# Fitting a minibinder to a bacterial DUF4926 domain

The site on this bacterial DUF4926 domain-containing protein poses a mixed chemical problem. Its strands and loops present leucine, valine, isoleucine and tyrosine beside charged side chains and exposed backbone. A binder has to cover the greasy surface while giving any polar group it buries a replacement for water. All structures and binding outcomes here are computed, and none is measured.

Target sequence: MKLLDIVALTEDLPEQQLCKGQVGTIVEVYDFENFEVEFVDLQGKTYAVETLSANQVIHLHYQRLSRSTK

Starting binder, 81 residues: SLEGLGPKELREVYEQARNDAKTFNQVVEVHRNYLKELKEAGRATPEIITEAYYEFRDDLRDNGLELIEEDLFELFMILNQ

Modelled complex:
Amino acid sequence: MKLLDIVALTEDLPEQQLCKGQVGTIVEVYDFENFEVEFVDLQGKTYAVETLSANQVIHLHYQRLSRSTK
Amino acid sequence: SLEGLGPKELREVYEQARNDAKTFNQVVEVHRNYLKELKEAGRATPEIITEAYYEFRDDLRDNGLELIEEDLFELFMILNQ
């Protein structure tokens, strides 16, 4: 995992008020197992920044955009 | 986690929330809550869960947030834990 990777939580983190499936962005890489992840709201305001381990997140990949109109 | 909604009420709340969700985290929240409520109500049958999977895919896709299939499946399985 590297800077700016999009990741989702694999578990609830109730002490941090975060829920599984919430998506954040890697904003710092400490080592192969430890990352800082930023969670932002609809307005782009940071609502959480957490140090997470590799087993607490999955790296998401968006499909190449092939837009279909409804 | 408080409400034992009836089947029609749960489906209606879910469908309204799907229509309102635009961001990735909003879509995830809607589907996470629906799967949780289905399990709590004892209605998480394979047929209903399969339908919810494709609804989750469609909601992400319709908002320009389509994941590759492997990630979509893995994320859904996390939500359905």

At the start, the binder's first helix lies against target Val23 and Leu42, a short strand and adjoining loop pair with the backbone of target His61 and Gln63, and the third helix meets target Ile58 and Leu60. Each round mutates the current lead, the best binder so far, and mutations carry forward only if they improve on it.

## Round 1: L79D

All told, the L79D variant is predicted to bind far more weakly. Binder Leu79, in the third helix, only grazes target Lys20 and Gly21, yet with aspartate there the binder cannot be placed reliably on the target. Such light contact hardly explains the loss; a charge replacing a hydrophobic side chain may disturb the binder's own packing.

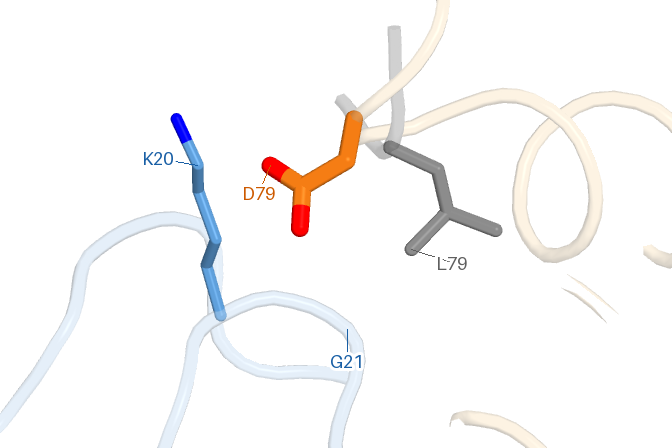
L79D beside target Lys20 and Gly21, with the old side chain gray, the new one orange and target residues blue. Each close-up shows one of several predicted models, with close polar atoms joined by dashes; a bond that most other predictions lack is treated as absent in the text.

## Round 2: V28I

Modelling V28I gives improved binding, and this variant becomes the current lead. In the first helix, binder Val28 rests on target Gly21, while isoleucine also reaches Val23. The added carbon plausibly fills space over this nonpolar patch. Binder Leu75 gains contact with target Gly21, although binder Phe24 leaves target Leu60 and Tyr62, and binder Gln26 leaves target Leu42.

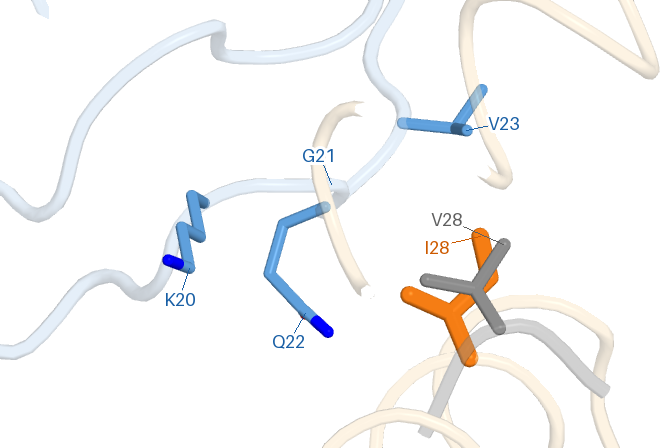
V28I with target Lys20, Gly21, Gln22 and Val23.

## Round 3: Y34H+E51Q

Once Y34H+E51Q is in the sequence, predicted affinity is far higher, and both mutations join the current lead. Neither binder position, 34 in the first helix or 51 in the second, keeps a lasting contact with the target before or after. The binder shifts on the site: its Leu2 now meets target Leu3 and Leu4, and its Val13 also meets Leu4. Binder Arg32 parts from target Cys19, and binder Leu75 from target Gly21.

The benefit seems indirect, perhaps an adjustment of the helices that covers more hydrophobic surface. Neither mutation can be credited alone.

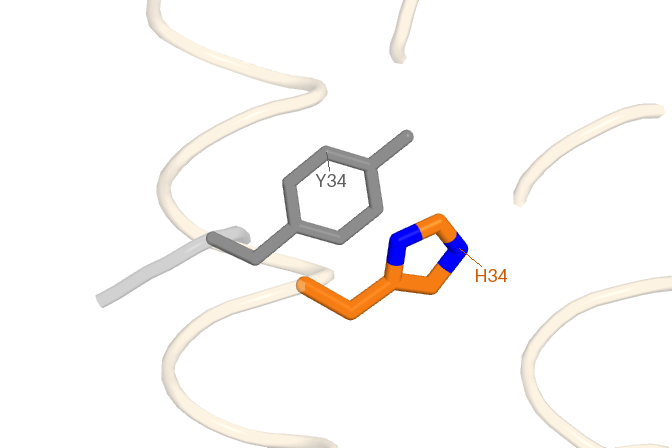
Y34H, with no target residue near enough to be drawn.

## Round 4: I78M

Overall, the I78M variant is expected to bind much like the current lead. Methionine takes over isoleucine's place in the third helix against target Thr10, Lys20 and Ile58, suggesting that either nonpolar shape fits. Binder Leu75 trades target Leu60 for Gly21, and binder Glu29 loses target Leu42.

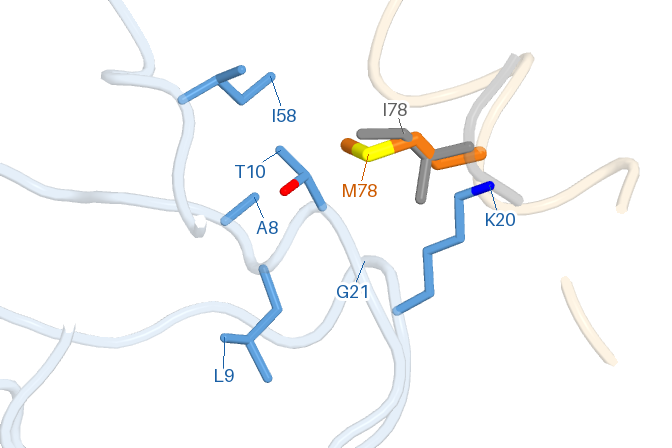
I78M among target residues including Thr10, Lys20 and Ile58.

## Round 5: D71N

The prediction for D71N is essentially unaltered binding. Binder Asp71, in the third helix, lies against target Leu60 and hydrogen-bonds to the backbone and side chain of His61. Asparagine keeps the Leu60 contact and bonds to the backbone of target His59 and His61, so hydrogen bonding may matter more here than charge. Binder Glu74 and Leu75 lose target Ile58 and Leu60, respectively.

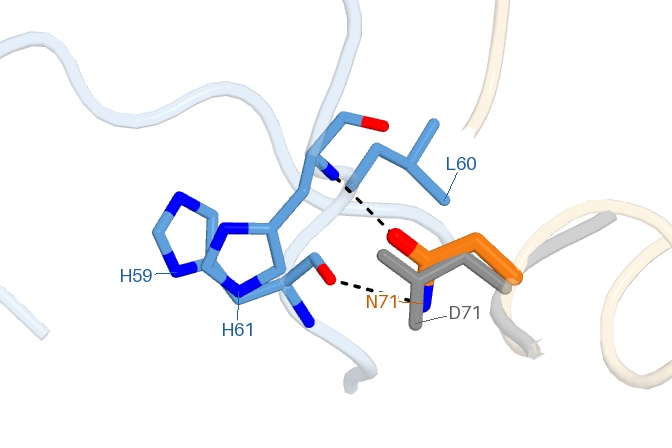
D71N with target His59, Leu60 and His61.

## Round 6: Q26K

With Q26K in place, computed affinity is about the same. Binder Gln26, in the first helix, touches target Leu42 and hydrogen-bonds to its backbone, whereas lysine only brushes it. Binder Lys22 also loses target Gly44, and binder Glu29 loses target Leu42. These loop contacts may contribute little, perhaps because water readily replaces them.

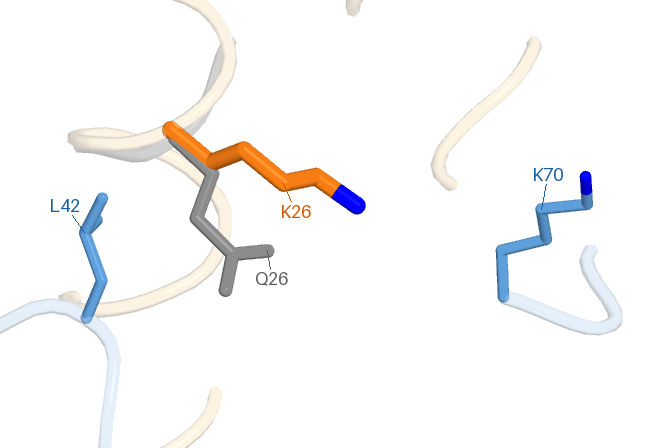
Q26K with target Leu42 and Lys70.

## Round 7: Q16Y+E66H

On balance, the Q16Y+E66H variant is predicted to bind about as strongly as the current lead. Binder Gln16 leans on target Arg64, a contact tyrosine does not sustain, though binder Asn63 and Leu65 now engage that arginine. In the binder's strand, histidine preserves Glu66's backbone pairing with target Gln63 and its contact with target Leu65, as might be expected of a main-chain interaction. Binder Arg61 loses that leucine.

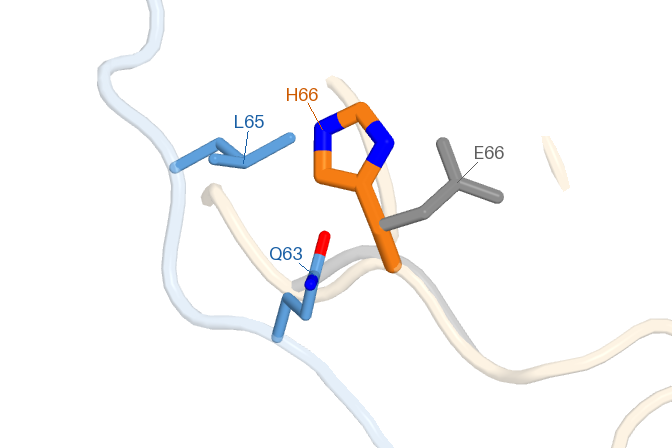
E66H with target Gln63 and Leu65.

## Round 8: F24L

Modelling F24L leaves binding roughly unaltered. From the first helix, binder Phe24 spans a hydrophobic patch of target Ile6, Val23, Leu60 and Tyr62, of which the smaller leucine keeps only Val23. Binder Asp20 also stops resting against target Arg64, and binder Leu67 against target Leu60. The contacts do not explain why this thinner coverage is tolerated.

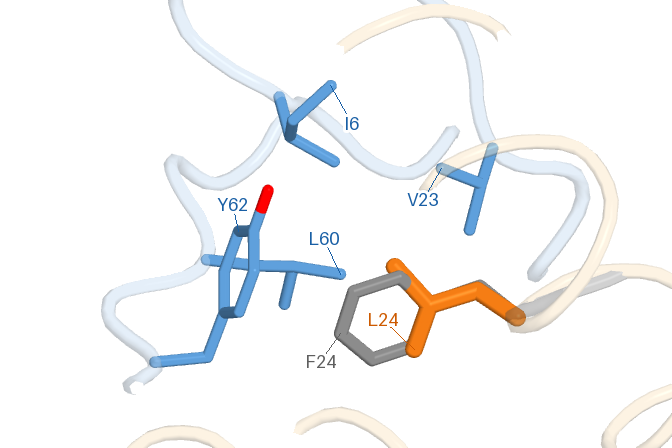
F24L with target Ile6, Val23, Leu60 and Tyr62.

## Round 9: E29K+R61A

Once E29K+R61A is introduced, expected affinity hardly moves. Binder position 29, in the first helix, touches target Leu42 with either charge, probably through the side chain's carbon stem. In the second helix, shortening Arg61 to alanine removes most of its contact with target Leu65, at no evident cost to the pair.

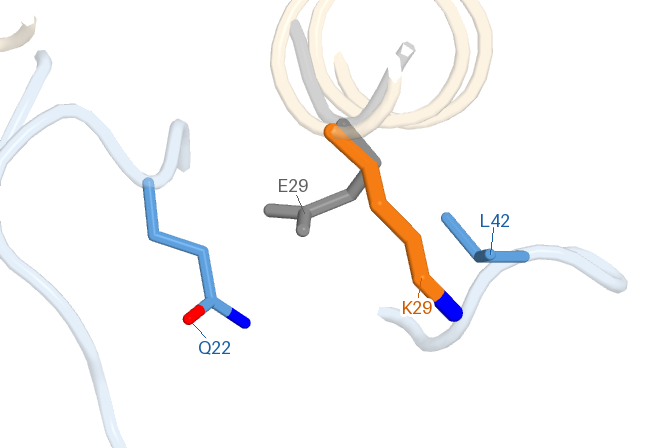
E29K with target Gln22 and Leu42.

## Round 10: R61G+E66H

All told, the R61G+E66H variant shows no clear change in modelled binding. Glycine gives up binder Arg61's contact with target Leu65, while binder His66 again touches that leucine and pairs with target Gln63. The preserved backbone pairing may be what holds this edge. Binder Gln81 gains a hydrogen bond to target Lys20, and binder Asp20 loses its packing against target Arg64.

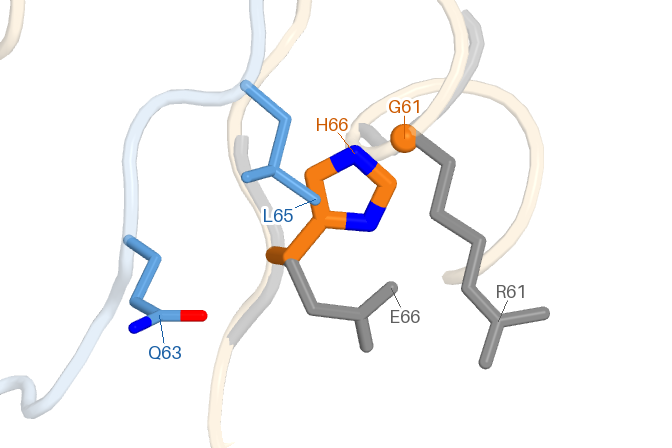
R61G+E66H with target Gln63 and Leu65.

## Round 11: L10W

The computed result for L10W is nearly unaltered binding. Binder Leu10, in the first helix, skims target Leu4, and the larger tryptophan settles against it. Binder Gln81 bonds to target Lys20, but binder Tyr14 no longer lies against target Glu38, so gains and losses may cancel.

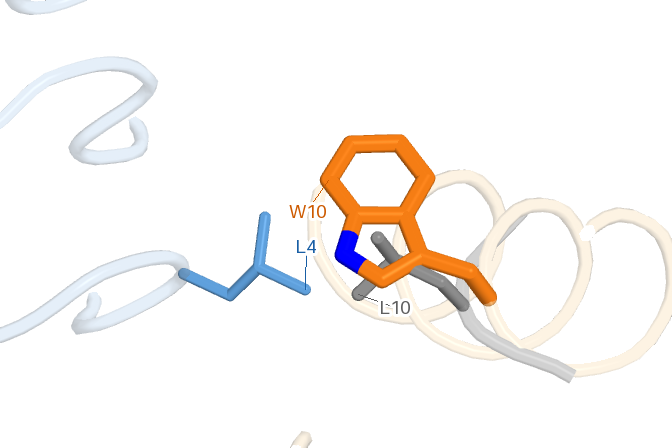
L10W beside target Leu4.

## Round 12: F24M

With F24M in the sequence, predicted affinity stays about level. Methionine retains target Ile6, Val23 and Tyr62, but both it and binder Leu67 lack contact with target Leu60. Binder Gln81 again bonds to target Lys20. Together with F24L, this suggests that a sizeable nonpolar side chain is enough at binder position 24, with or without a ring.

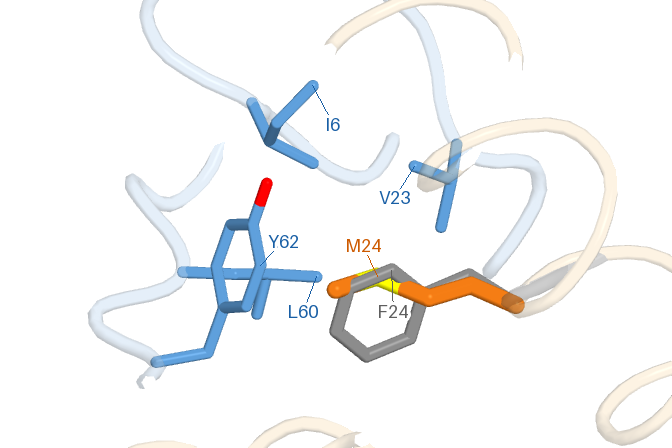
F24M with target Ile6, Val23, Leu60 and Tyr62.

## Round 13: E74M+L75R

Overall, the E74M+L75R variant is expected to bind far more weakly. In the current lead's third helix, Glu74 contacts target Ile58 and Leu75 contacts target Leu60. After mutation, Met74 finds no stable partner and Arg75 meets Ile58 instead. Binder Leu67 and Asp71 also lose target Leu60, and binder Glu29 loses target Leu42, while binder Ile68 gains target Tyr62 and Gln63.

A bulky, charged arginine on this hydrophobic surface is a plausible cause, since burying it would strip away water. However, neither mutation is tested alone.

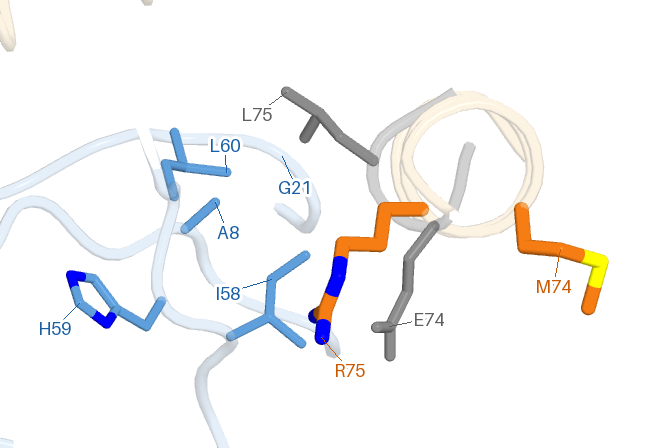
E74M+L75R with target Ala8, Gly21, Ile58, His59 and Leu60.

## Round 14: Y14R+Q16E

Modelling Y14R+Q16E gives much the same binding as the current lead. In the first helix, binder Tyr14 touches target Leu4 and Glu38 and hydrogen-bonds to the latter. Arginine keeps only Leu4, and binder Glu16 has just a glancing contact with target Arg64, where glutamine sat closer. Despite the complementary charges, neither mutation yields a salt bridge.

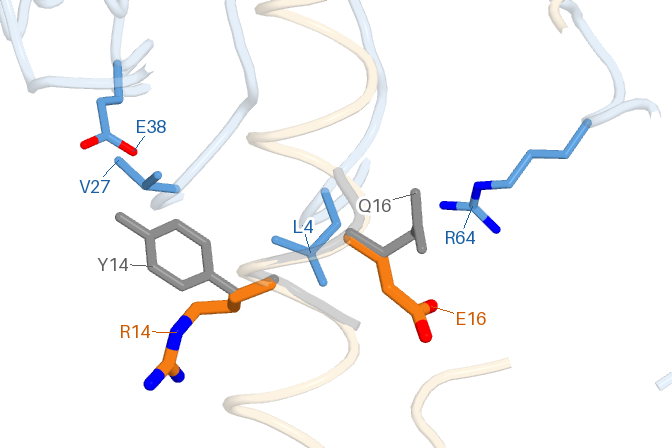
Y14R+Q16E with target Leu4, Val27, Glu38 and Arg64.

## Round 15: V13A+V30K

Once V13A+V30K is in the first helix, computed affinity is practically unchanged. Alanine scarcely reaches target Leu4, which binder Val13 covers, and position 30 stays off the interface. Binder Leu2 and Tyr14 may cover that leucine well enough. Binder Gln81 bonds to target Lys20, while binder Glu29 and Arg61 lose target Leu42 and Leu65, respectively.

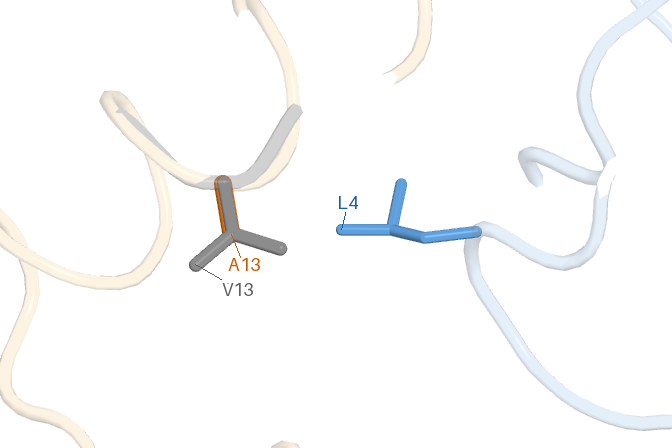
V13A beside target Leu4.

## Round 16: K22Q+E29D

On balance, the K22Q+E29D variant is predicted to bind comparably to the current lead. Like lysine, binder Gln22 lies along target Leu42, Gln43 and Gly44, and it adds a hydrogen bond to the Leu42 backbone. The shorter binder Asp29 still reaches that leucine. This target loop appears to accept varied polar partners from the first helix.

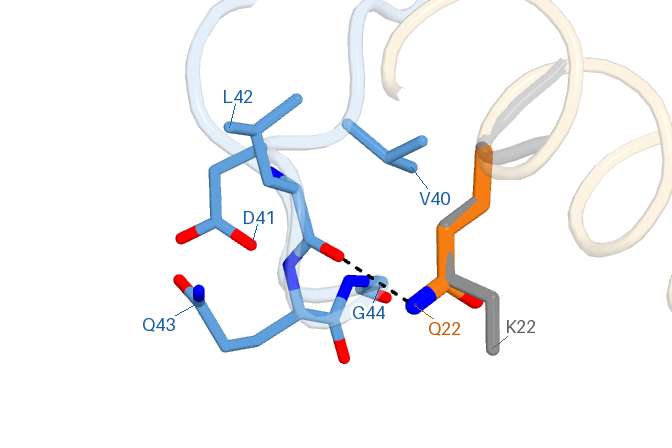
K22Q with target Val40, Asp41, Leu42, Gln43 and Gly44.

## Round 17: L2Y

The prediction for L2Y is little change in binding. Binder Leu2, in the N-terminal loop, nestles against target Leu3 and Leu4, while tyrosine makes only faint contact. Close packing from this one position appears dispensable.

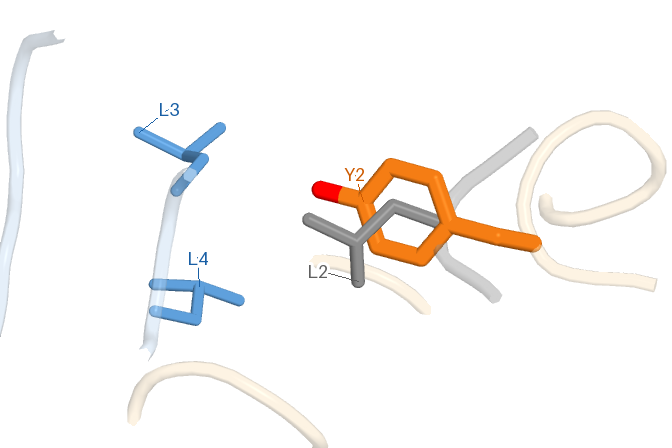
L2Y with target Leu3 and Leu4.

## The resulting design

The best design is the lead from round 3, carrying V28I+Y34H+E51Q. It is predicted to bind far better than the start, and its interface is modelled with confidence.

Final sequence: SLEGLGPKELREVYEQARNDAKTFNQVIEVHRNHLKELKEAGRATPEIITQAYYEFRDDLRDNGLELIEEDLFELFMILNQ

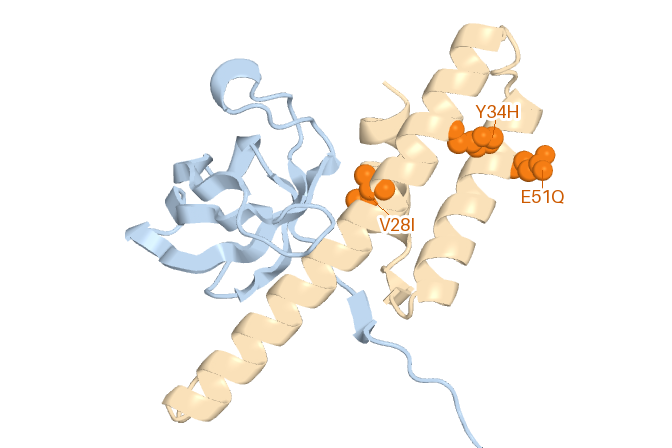
The whole final complex, with the target pale blue, the binder pale orange and side chains that differ from the start as orange spheres.

## What this target wants

The predictions favor broad nonpolar coverage. Binder Phe24, Leu67, Leu75 and Ile78 cover the target surface around Val23, Ile58 and Leu60, with leucine or methionine tolerated at 24 and methionine at 78. Binder Leu2, Val13 and Tyr14 share a second patch at target Leu4, where each tolerates the replacement tried. Isoleucine is favored over valine at binder position 28, although its direct contacts do not persist in the final complex. Binder His34 and Gln51 are favored as a pair, apparently acting from outside the interface.

Polar contacts frame these patches. Binder Gly64, Glu66 and Ile68 pair backbone to backbone with target Leu65, Gln63 and His61. Binder Asn25 and Arg32 bond to the backbone of target Val23 and Lys20, and either aspartate or asparagine at binder position 71 bonds to target His61. Binder Arg18 and Asp20 form salt bridges with target Glu38 and Arg64, though no round mutates them. The polar side chains facing target Leu42 vary with little predicted effect.

The predictions argue against trading the third helix's leucines for charged residues. Both large losses involve such a change, alone at binder position 79 and alongside E74M at 75, so keeping both positions hydrophobic is the favored choice.